# Tuning a nanobody against an NAD(P)-binding protein

The target is an NAD(P)-binding domain-containing protein from Limosilactobacillus.

Target sequence: MKYMVTGATGHLGQHVVKQLSKLISPDNIRVGVHNPAKASQFKDAGYEIAAIDYYDVAKMTAAFSGIDVVIYIPSITYLVKDRIDEFENSLTAMFKADVHNLVDVSFISAKIALKPSPM

Starting nanobody, numbered sequentially: EVQLVESGGGLVQPGRSLTLSCAASGFTIDDFVMGWYRQAPGKQRELVAAIGRRRTNYADSVKGRFTISRDNAKNSIYLQMNSLRPEDTALYYCAALGIRGGELKQYWGQGTQVTVSS

Here is the predicted structure of the unmutated complex.
């Protein structure tokens, strides 16, 4: 199974990727980042990297290609409305890329004794 | 307690119509992406239709035949299924997906059976 972690460069995202790598080979983990050119630490560690823009459905659809499970990490935006819009765009991209499984951080906590970050 | 309760399923002949309803309680659907999923025997669960604040999405197999709608005042969504075919036979689930307090929330109903058969 191939996993995508959105928002992988944030504090929660880095923690999620680290904990997921204890269960899943990096070869099967794609990290979603805004700027792939600034994510060499993930590439050096063996992860796939894809560009994610929560406001570009076509780009996200391409980023989700071949993914079985998306672990969605919301952005740190101030506005609740923006987070809702970002999620709706992400879900649309998942539908277009034929992604059938969406999980939150609690899935990782249950499988690897990881607690979600506080809101 | 959060609940999604589907209704409106049944046995119908090919070419007929059904309307499914899903009533939500314990949360308001306004800011959720609401959807209908279906699972036929021996198959994986698949998305049928989804409706958010700004977007509506349909599986290719149902475009032009099915219409998803929402009524925020009744805290409900609906699936109008026209021109039903035997391959539409499945257990239909209502789902709600949203972000609350920085966390992904997913709620699922128990399902309502739709059977299309002569």
């Amino acid at each position: 199974m191939k996993y995508m972690v959105t928002g992988a460069t944030g504090h929660l995202g880095q923690h999620v990727v680290k904990q997921l790598s204890k269960l899943i080979s990096p070869d099967n983990i794609r990290v979603g980042v805004h700027n792939p050119a600034k994510a060499s630490q993930f590439k050096d560690a063996g992860y796939e990297i894809a560009a994610i823009d929560y406001y570009d459905v076509a780009k996200m659809t391409a980023a989700f290609s071949g993914i079985d499970v998306v672990i969605y990490i919301p952005s740190i935006t101030y506005l609740v409305k923006d987070r809702i819009d970002e999620f709706e765009n992400s879900l649309t991209a998942m539908f277009k890329a034929d992604v059938h499984n969406l999980v939150d951080v609690s899935f990782i906590s249950a499988k690897i004794a990881l607690k979600p970050s506080p809101m | 307690e959060v609940q999604l309760v589907e209704s409106g399923g049944g046995l119908v002949q090919p070419g007929r119509s059904l309307t499914l309803s899903c009533a939500a309680s314990g949360f308001t659907i306004d800011d959720f992406v609401m959807g209908w999923y279906r699972q036929a025997p021996g198959k994986q669960r698949e998305l049928v239709a989804a409706i958010g604040r700004r977007r509506t999405n349909y599986a290719d197999s149902v475009k032009g035949r099915f219409t998803i709608s929402r009524d925020n005042a009744k805290n409900s969504i609906y699936l109008q299924m026209n021109s039903l075919r035997p391959e539409d036979t499945a257990l239909y689930y209502c789902a709600a997906l949203g972000i609350r307090g920085g966390e992904l929330k997913q709620y699922w109903g128990q399902g309502t059976q739709v059977t299309v058969s002569s």

All structures and binding outcomes here are computed predictions, not laboratory measurements.

## Design 1

The binder's Gly52 grazes target Glu88, while its Arg54 forms a salt bridge with target Asp85 and hydrogen bonds with Glu88 and Asn89. Do Gly52 to Leu and Arg54 to Gln, both in CDR2, together impair predicted binding?

Prediction: Yes, binding is impaired.

The variant cannot be placed reliably on the target. Added bulk, lost charge or both could be responsible.

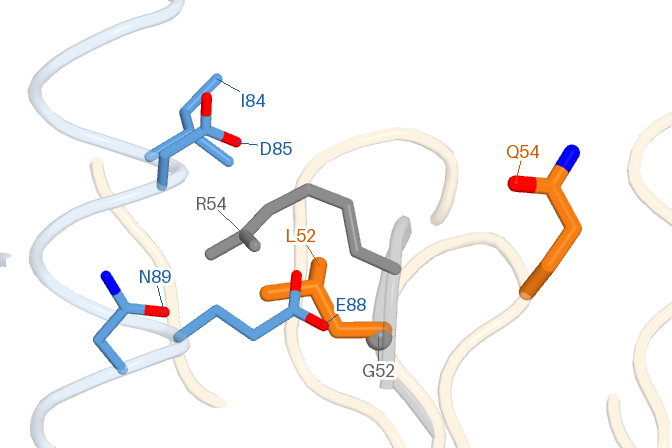
Gly52 to Leu and Arg54 to Gln on the earlier pose (old side chains gray, new orange), with target Ile84, Asp85, Glu88 and Asn89 in blue. Throughout, dashed lines are the polar contacts of just the one model drawn; the text goes by what most predictions agree on, which may be fewer bonds.

## Design 2

If Gly52 to Arg, beside target Glu88, were the only difference from the running best, would modelled binding remain the same?

Prediction: No, it would decrease sharply.

No dependable binding arrangement emerges. Arginine complements the nearby acids in charge, but there may be no room for it.

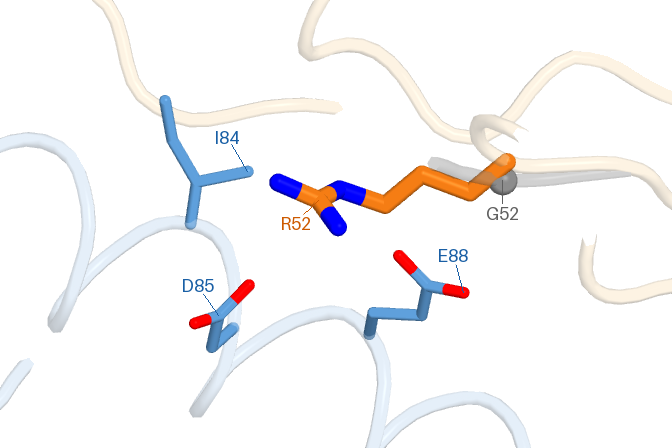
Gly52 to Arg on the earlier pose, with target Ile84, Asp85 and Glu88.

## Design 3

The binder's Asp30, in CDR1, has no consistent contact with the target. What consequence does Asp30 to Ser have for predicted binding?

Prediction: Binding becomes weaker.

The variant's placement is uncertain, and the contacts do not explain the loss.

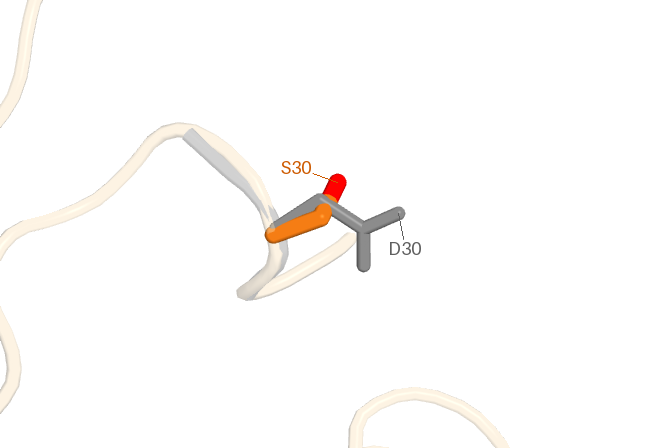
Asp30 to Ser on the earlier pose, with no target residue close enough to draw.

## Design 4

Gly52 to Pro replaces the binder glycine that brushes target Glu88. Is this variant expected to bind more tightly or more loosely than the running best?

Prediction: Much more loosely.

No convincing complex emerges. Leucine, arginine and proline all appear in poorer designs, suggesting that this position needs glycine's small size or backbone freedom.

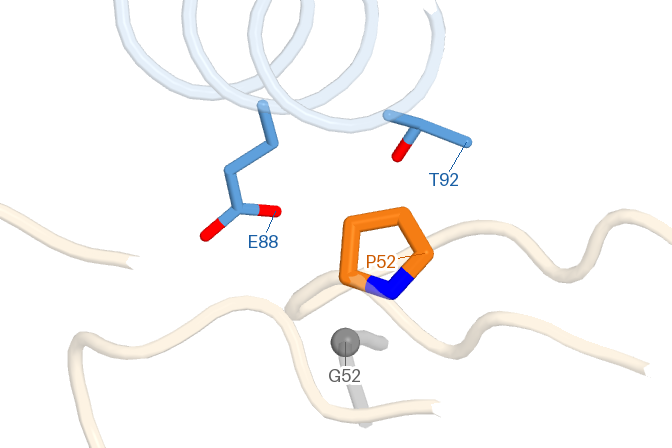
Gly52 to Pro, with target Glu88 and Thr92.

## Design 5

The binder's Ile99, in CDR3, rests against target Pro74 and Phe87. In which direction does Ile99 to Leu shift predicted affinity?

Prediction: Downward; affinity likely drops.

The new contacts cannot be assigned reliably. Both side chains are hydrophobic and equal in size, so the position of the branch may matter.

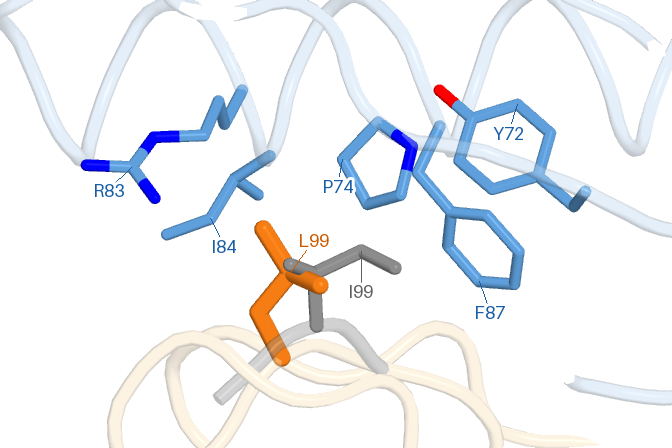
Ile99 to Leu on the earlier pose, with target Tyr72, Pro74 and Phe87.

## Design 6

The binder's Gly98, in CDR3, lightly touches target Phe87. Does Gly98 to Ala reduce computed affinity?

Prediction: No, it raises it greatly, and this design becomes the running best.

Alanine still only grazes Phe87, but the binder settles differently. The methyl group may restrict the loop to a more favorable shape.

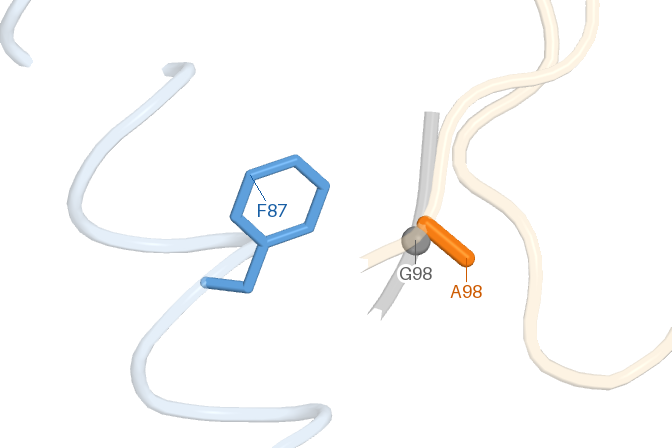
Gly98 to Ala, with target Phe87.

## Design 7

With Ala98 in place, the binder's Ile99 contacts target Tyr72, Pro74 and Phe87. Does Ile99 to Leu impair predicted binding in this setting?

Prediction: Yes, binding is severely impaired.

The variant finds no clear position on the target. The apparent preference for isoleucine's shape survives the change next door.

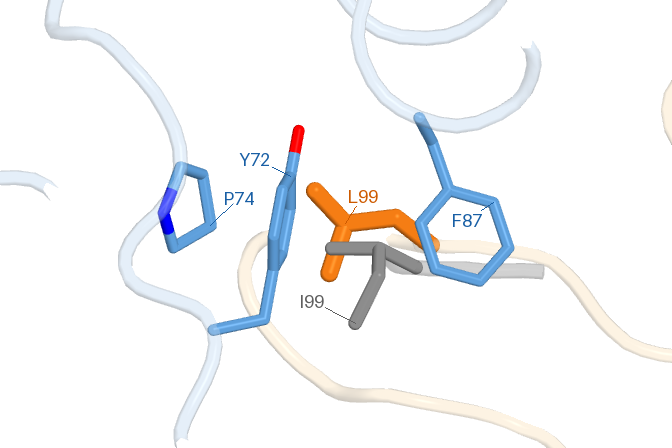
Ile99 to Leu on the earlier pose, with target Tyr72, Pro74 and Phe87.

## Design 8

In the binder's CDR3, Leu97 lies against target Phe87, and Gly102 skims target Pro74, Asp104 and Val105. If Leu97 to Phe and Gly102 to Arg were the only differences from the running best, would modelled binding remain the same?

Prediction: No, it would increase. Both substitutions join Ala98 in the running best.

Phe97 keeps the Phe87 contact, while Arg102 brushes target His11, Leu12, Pro74 and Ile76. In the binder's framework, Arg45 gains hydrogen bonds to target Asn101 and the Leu102 backbone, and Glu46 meets target His100. Meanwhile, binder Val33 leaves target Leu91, and Ile99 leaves target Tyr72 and Phe87.

Aromatic packing and the framework contacts may outweigh those losses, but neither substitution can be credited alone.

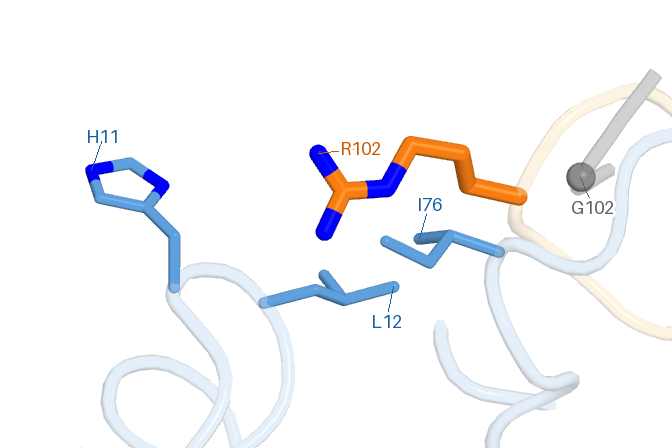
Gly102 to Arg, with the old binder laid onto the new pose, beside target His11, Leu12 and Ile76.

## Design 9

The binder's Ile99 now sits against target Pro74 and Arg83. What does Ile99 to Leu do to predicted binding here?

Prediction: Binding becomes much weaker.

Leucine keeps both partners and adds target Phe87. However, the binder shifts, separating its Gln44 from target Met1 and breaking its Arg45 bond to target Asn101. Accommodating leucine may compromise the fit elsewhere.

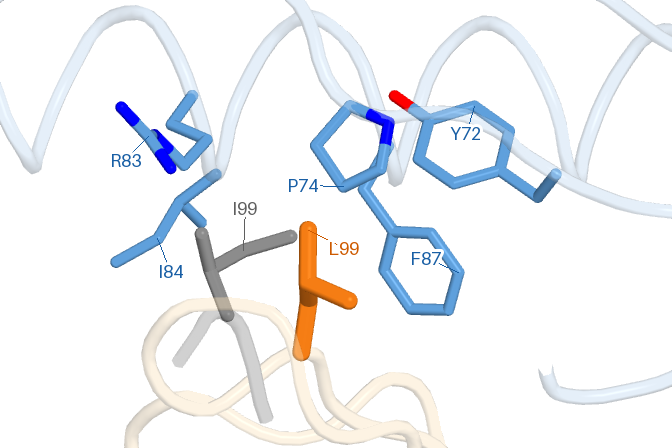
Ile99 to Leu, with target Pro74, Arg83 and Phe87.

## Design 10

The binder's Arg54 forms salt bridges with target Asp85 and Glu88 and a hydrogen bond with Asn89. Is the Arg54 to Ile variant expected to bind more tightly or more loosely than the running best?

Prediction: More loosely.

Isoleucine lies against Glu88 and keeps a backbone hydrogen bond to it, but the salt bridges and Asn89 bond disappear, and the binder moves. This acidic patch probably favors a positive, hydrogen-bonding side chain.

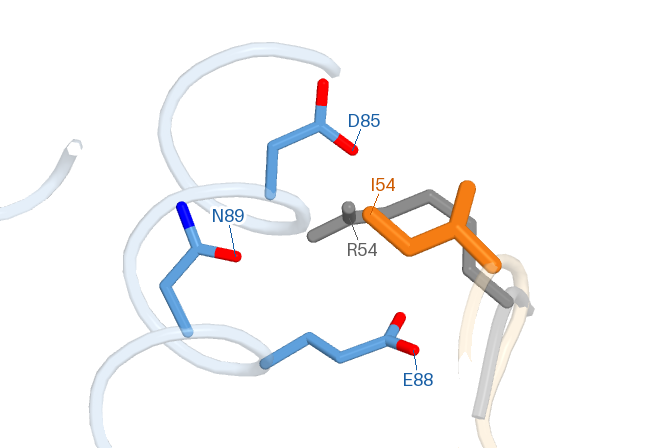
Arg54 to Ile, with target Asp85, Glu88 and Asn89.

## Design 11

The binder's Asp31, in CDR1, only just reaches target Ile84. Which way does Asp31 to Gly shift predicted affinity?

Prediction: Downward; affinity likely drops steeply.

Glycine makes no lasting contact, and binder Arg45 loses its bonds to target Asn101 and Leu102. So faint an original contact hardly explains the drop; aspartate may instead support the loop's shape.

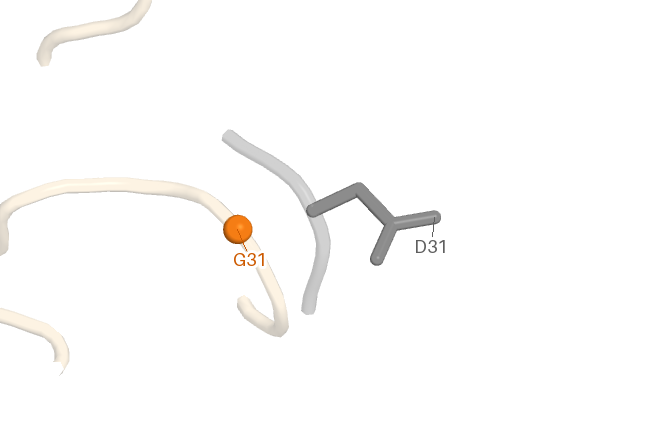
Asp31 to Gly, with no target residue close enough to draw.

## Design 12

The binder's Arg55, in CDR2, hydrogen-bonds to target Thr92 and, through its backbone, to Glu88. Its Ile99 touches target Pro74 and Arg83. Do Arg55 to Asn and Ile99 to Leu together reduce computed affinity?

Prediction: Yes, they reduce it greatly.

In the shifted complex, Asn55 merely grazes Thr92, and Leu99 meets target Tyr72, Pro74 and Phe87. Leucine is costly by itself, so it could account for the drop.

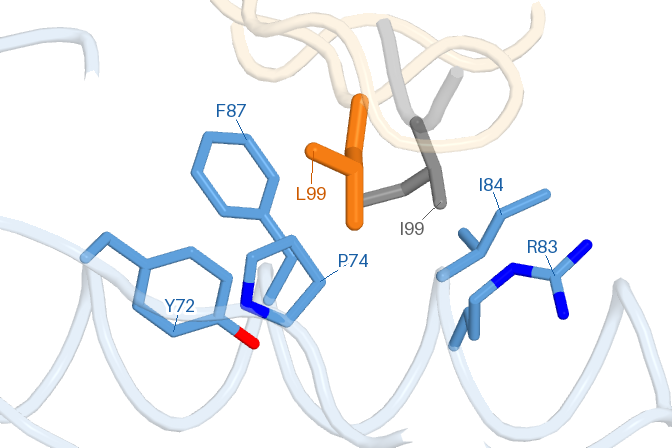
Ile99 to Leu, with target Tyr72, Pro74, Arg83 and Phe87.

## Design 13

The binder's Glu103, in CDR3, brushes target Leu12 and Pro74, while its Arg55 bonds to target Glu88 and Thr92. Do Arg55 to Asn and Glu103 to Ser together impair predicted binding?

Prediction: Yes, binding is heavily impaired.

The binder repositions, leaving Asn55 faintly touching Thr92 and Ser103 skimming target Asp104. This design alone cannot separate the two effects.

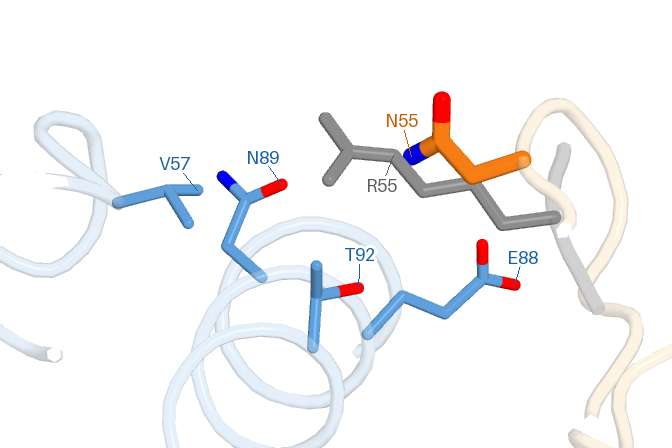
Arg55 to Asn, with target Val57, Glu88, Asn89 and Thr92.

## Design 14

If Arg55 to Asn, at the binder position bonded to target Glu88 and Thr92, were the only difference from the running best, would modelled binding remain the same?

Prediction: Yes, about the same. The running best keeps Arg55.

Asparagine preserves both hydrogen bonds, so the positive charge appears dispensable. That points to Glu103 to Ser, alone or in combination, as the liability in Design 13.

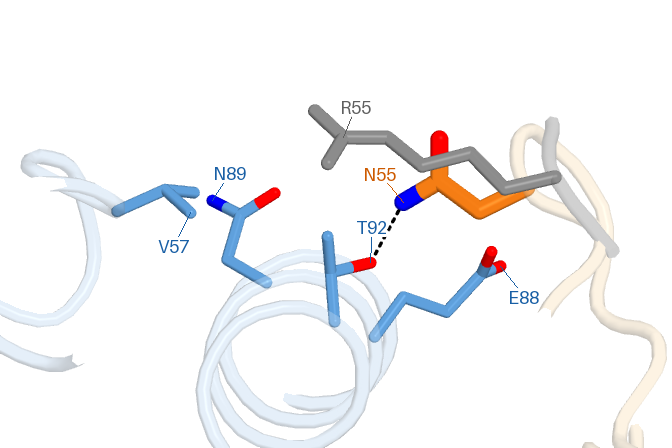
Arg55 to Asn, with target Val57, Glu88, Asn89 and Thr92.

## Design 15

The binder's Ala50, in CDR2, nestles against target Leu91 and Phe95. What consequence does Ala50 to Lys have for predicted binding?

Prediction: Binding becomes far weaker.

Lysine keeps Leu91 and hydrogen-bonds to target Thr92, but loses Phe95 as the binder shifts and sheds framework contacts. A long, charged side chain probably fits this hydrophobic spot poorly.

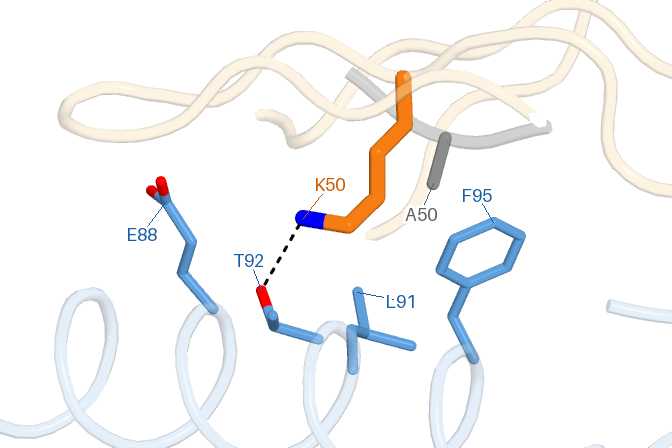
Ala50 to Lys, with target Glu88, Leu91, Thr92 and Phe95.

## Design 16

The binder's Asp31 grazes target Ile84, and its Ile99 contacts target Pro74 and Arg83. With Asp31 to Asn and Ile99 to Leu, is it expected to bind more tightly or more loosely?

Prediction: Much more loosely.

Asn31 has no stable partner, and Leu99 adds target Tyr72 and Phe87 as the binder moves. Leucine's shape may again be responsible, which leaves asparagine's share unclear.

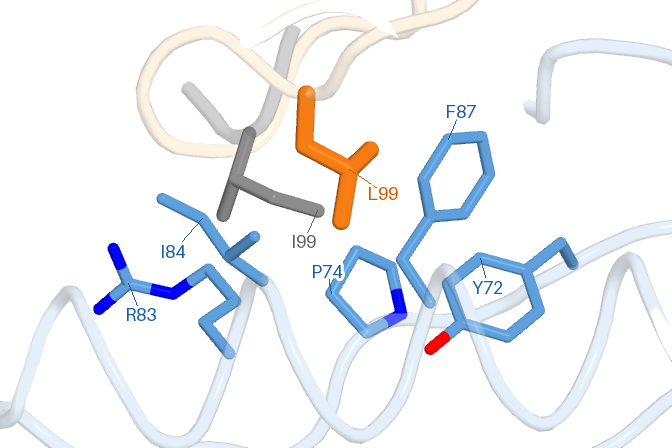
Ile99 to Leu, with target Tyr72, Pro74, Arg83 and Phe87.

## Design 17

The binder's Tyr107, in CDR3, makes no persistent target contact. In which direction does Tyr107 to Asp shift predicted affinity?

Prediction: Neither; affinity is likely about unchanged, and Tyr107 stays.

Aspartate does not engage the target either, which may be why such different chemistry is tolerated.

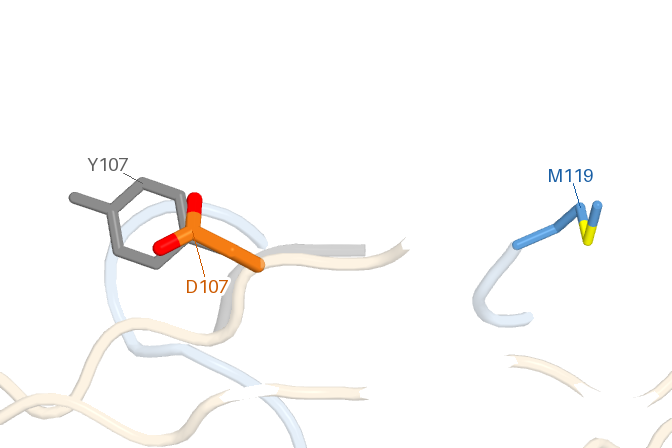
Tyr107 to Asp, with target Met119.

## Design 18

The binder's Asp31 brushes target Ile84, and its Arg54 bonds to target Asp85, Glu88 and Asn89. Do Asp31 to Asn and Arg54 to Ile together reduce computed affinity?

Prediction: Yes, they reduce it sharply.

The binder shifts, Asn31 holds no regular contact, and Ile54 retains only Glu88. The loss exceeds that of Arg54 to Ile alone, suggesting that replacing Asp31 carries an additional cost.

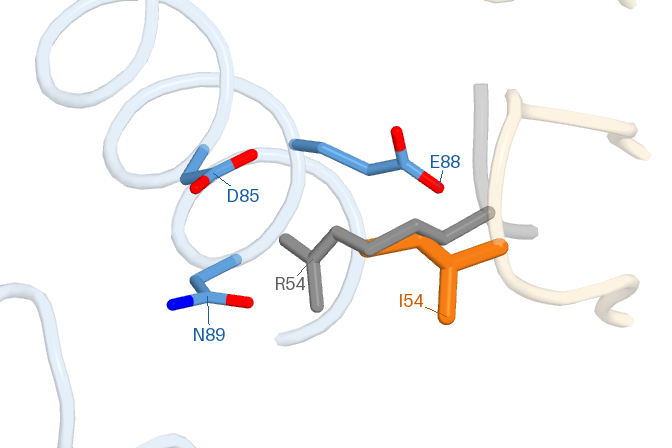
Arg54 to Ile, with target Asp85, Glu88 and Asn89.

## What this target wants from a binder

The overall best is Design 8, carrying Gly98 to Ala, Leu97 to Phe and Gly102 to Arg. It is predicted to bind far better than the starting nanobody, with moderate confidence in the modelled interface.

Final sequence: EVQLVESGGGLVQPGRSLTLSCAASGFTIDDFVMGWYRQAPGKQRELVAAIGRRRTNYADSVKGRFTISRDNAKNSIYLQMNSLRPEDTALYYCAAFAIRGRELKQYWGQGTQVTVSS

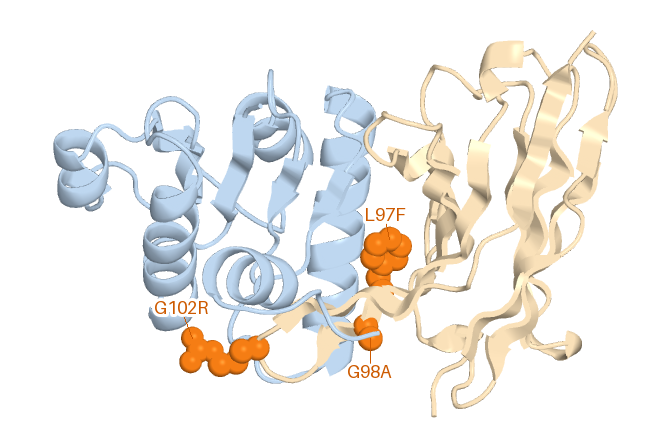
The final complex, with the target pale blue, the binder pale orange and the substituted side chains as orange spheres.

Along the target's helix, the predictions favor matching each patch's chemistry. Acidic Asp85 and Glu88 pair with the binder's Arg53 and Arg54, while target Thr92 accepts a hydrogen bond from either arginine or asparagine at binder position 55. Hydrophobic Leu91 and Phe95 on the target suit the binder's small Ala50.

In CDR3, they favor alanine at 98, the clearest single gain, and isoleucine at 99 against target Pro74. Phe97, facing target Phe87, and Arg102 are favored as a pair. Binder framework residues 45 to 47 extend the interface to target residues 100 to 102, and many poorer variants lose the Arg45 bond there.

The predictions argue against replacing the binder's Gly52, removing its Arg54 charge, or placing lysine at 50 or leucine at 99, even where leucine adds contacts. They also favor keeping the binder's Asp30, Asp31 and probably Glu103: a residue that scarcely meets the target is not necessarily free to change.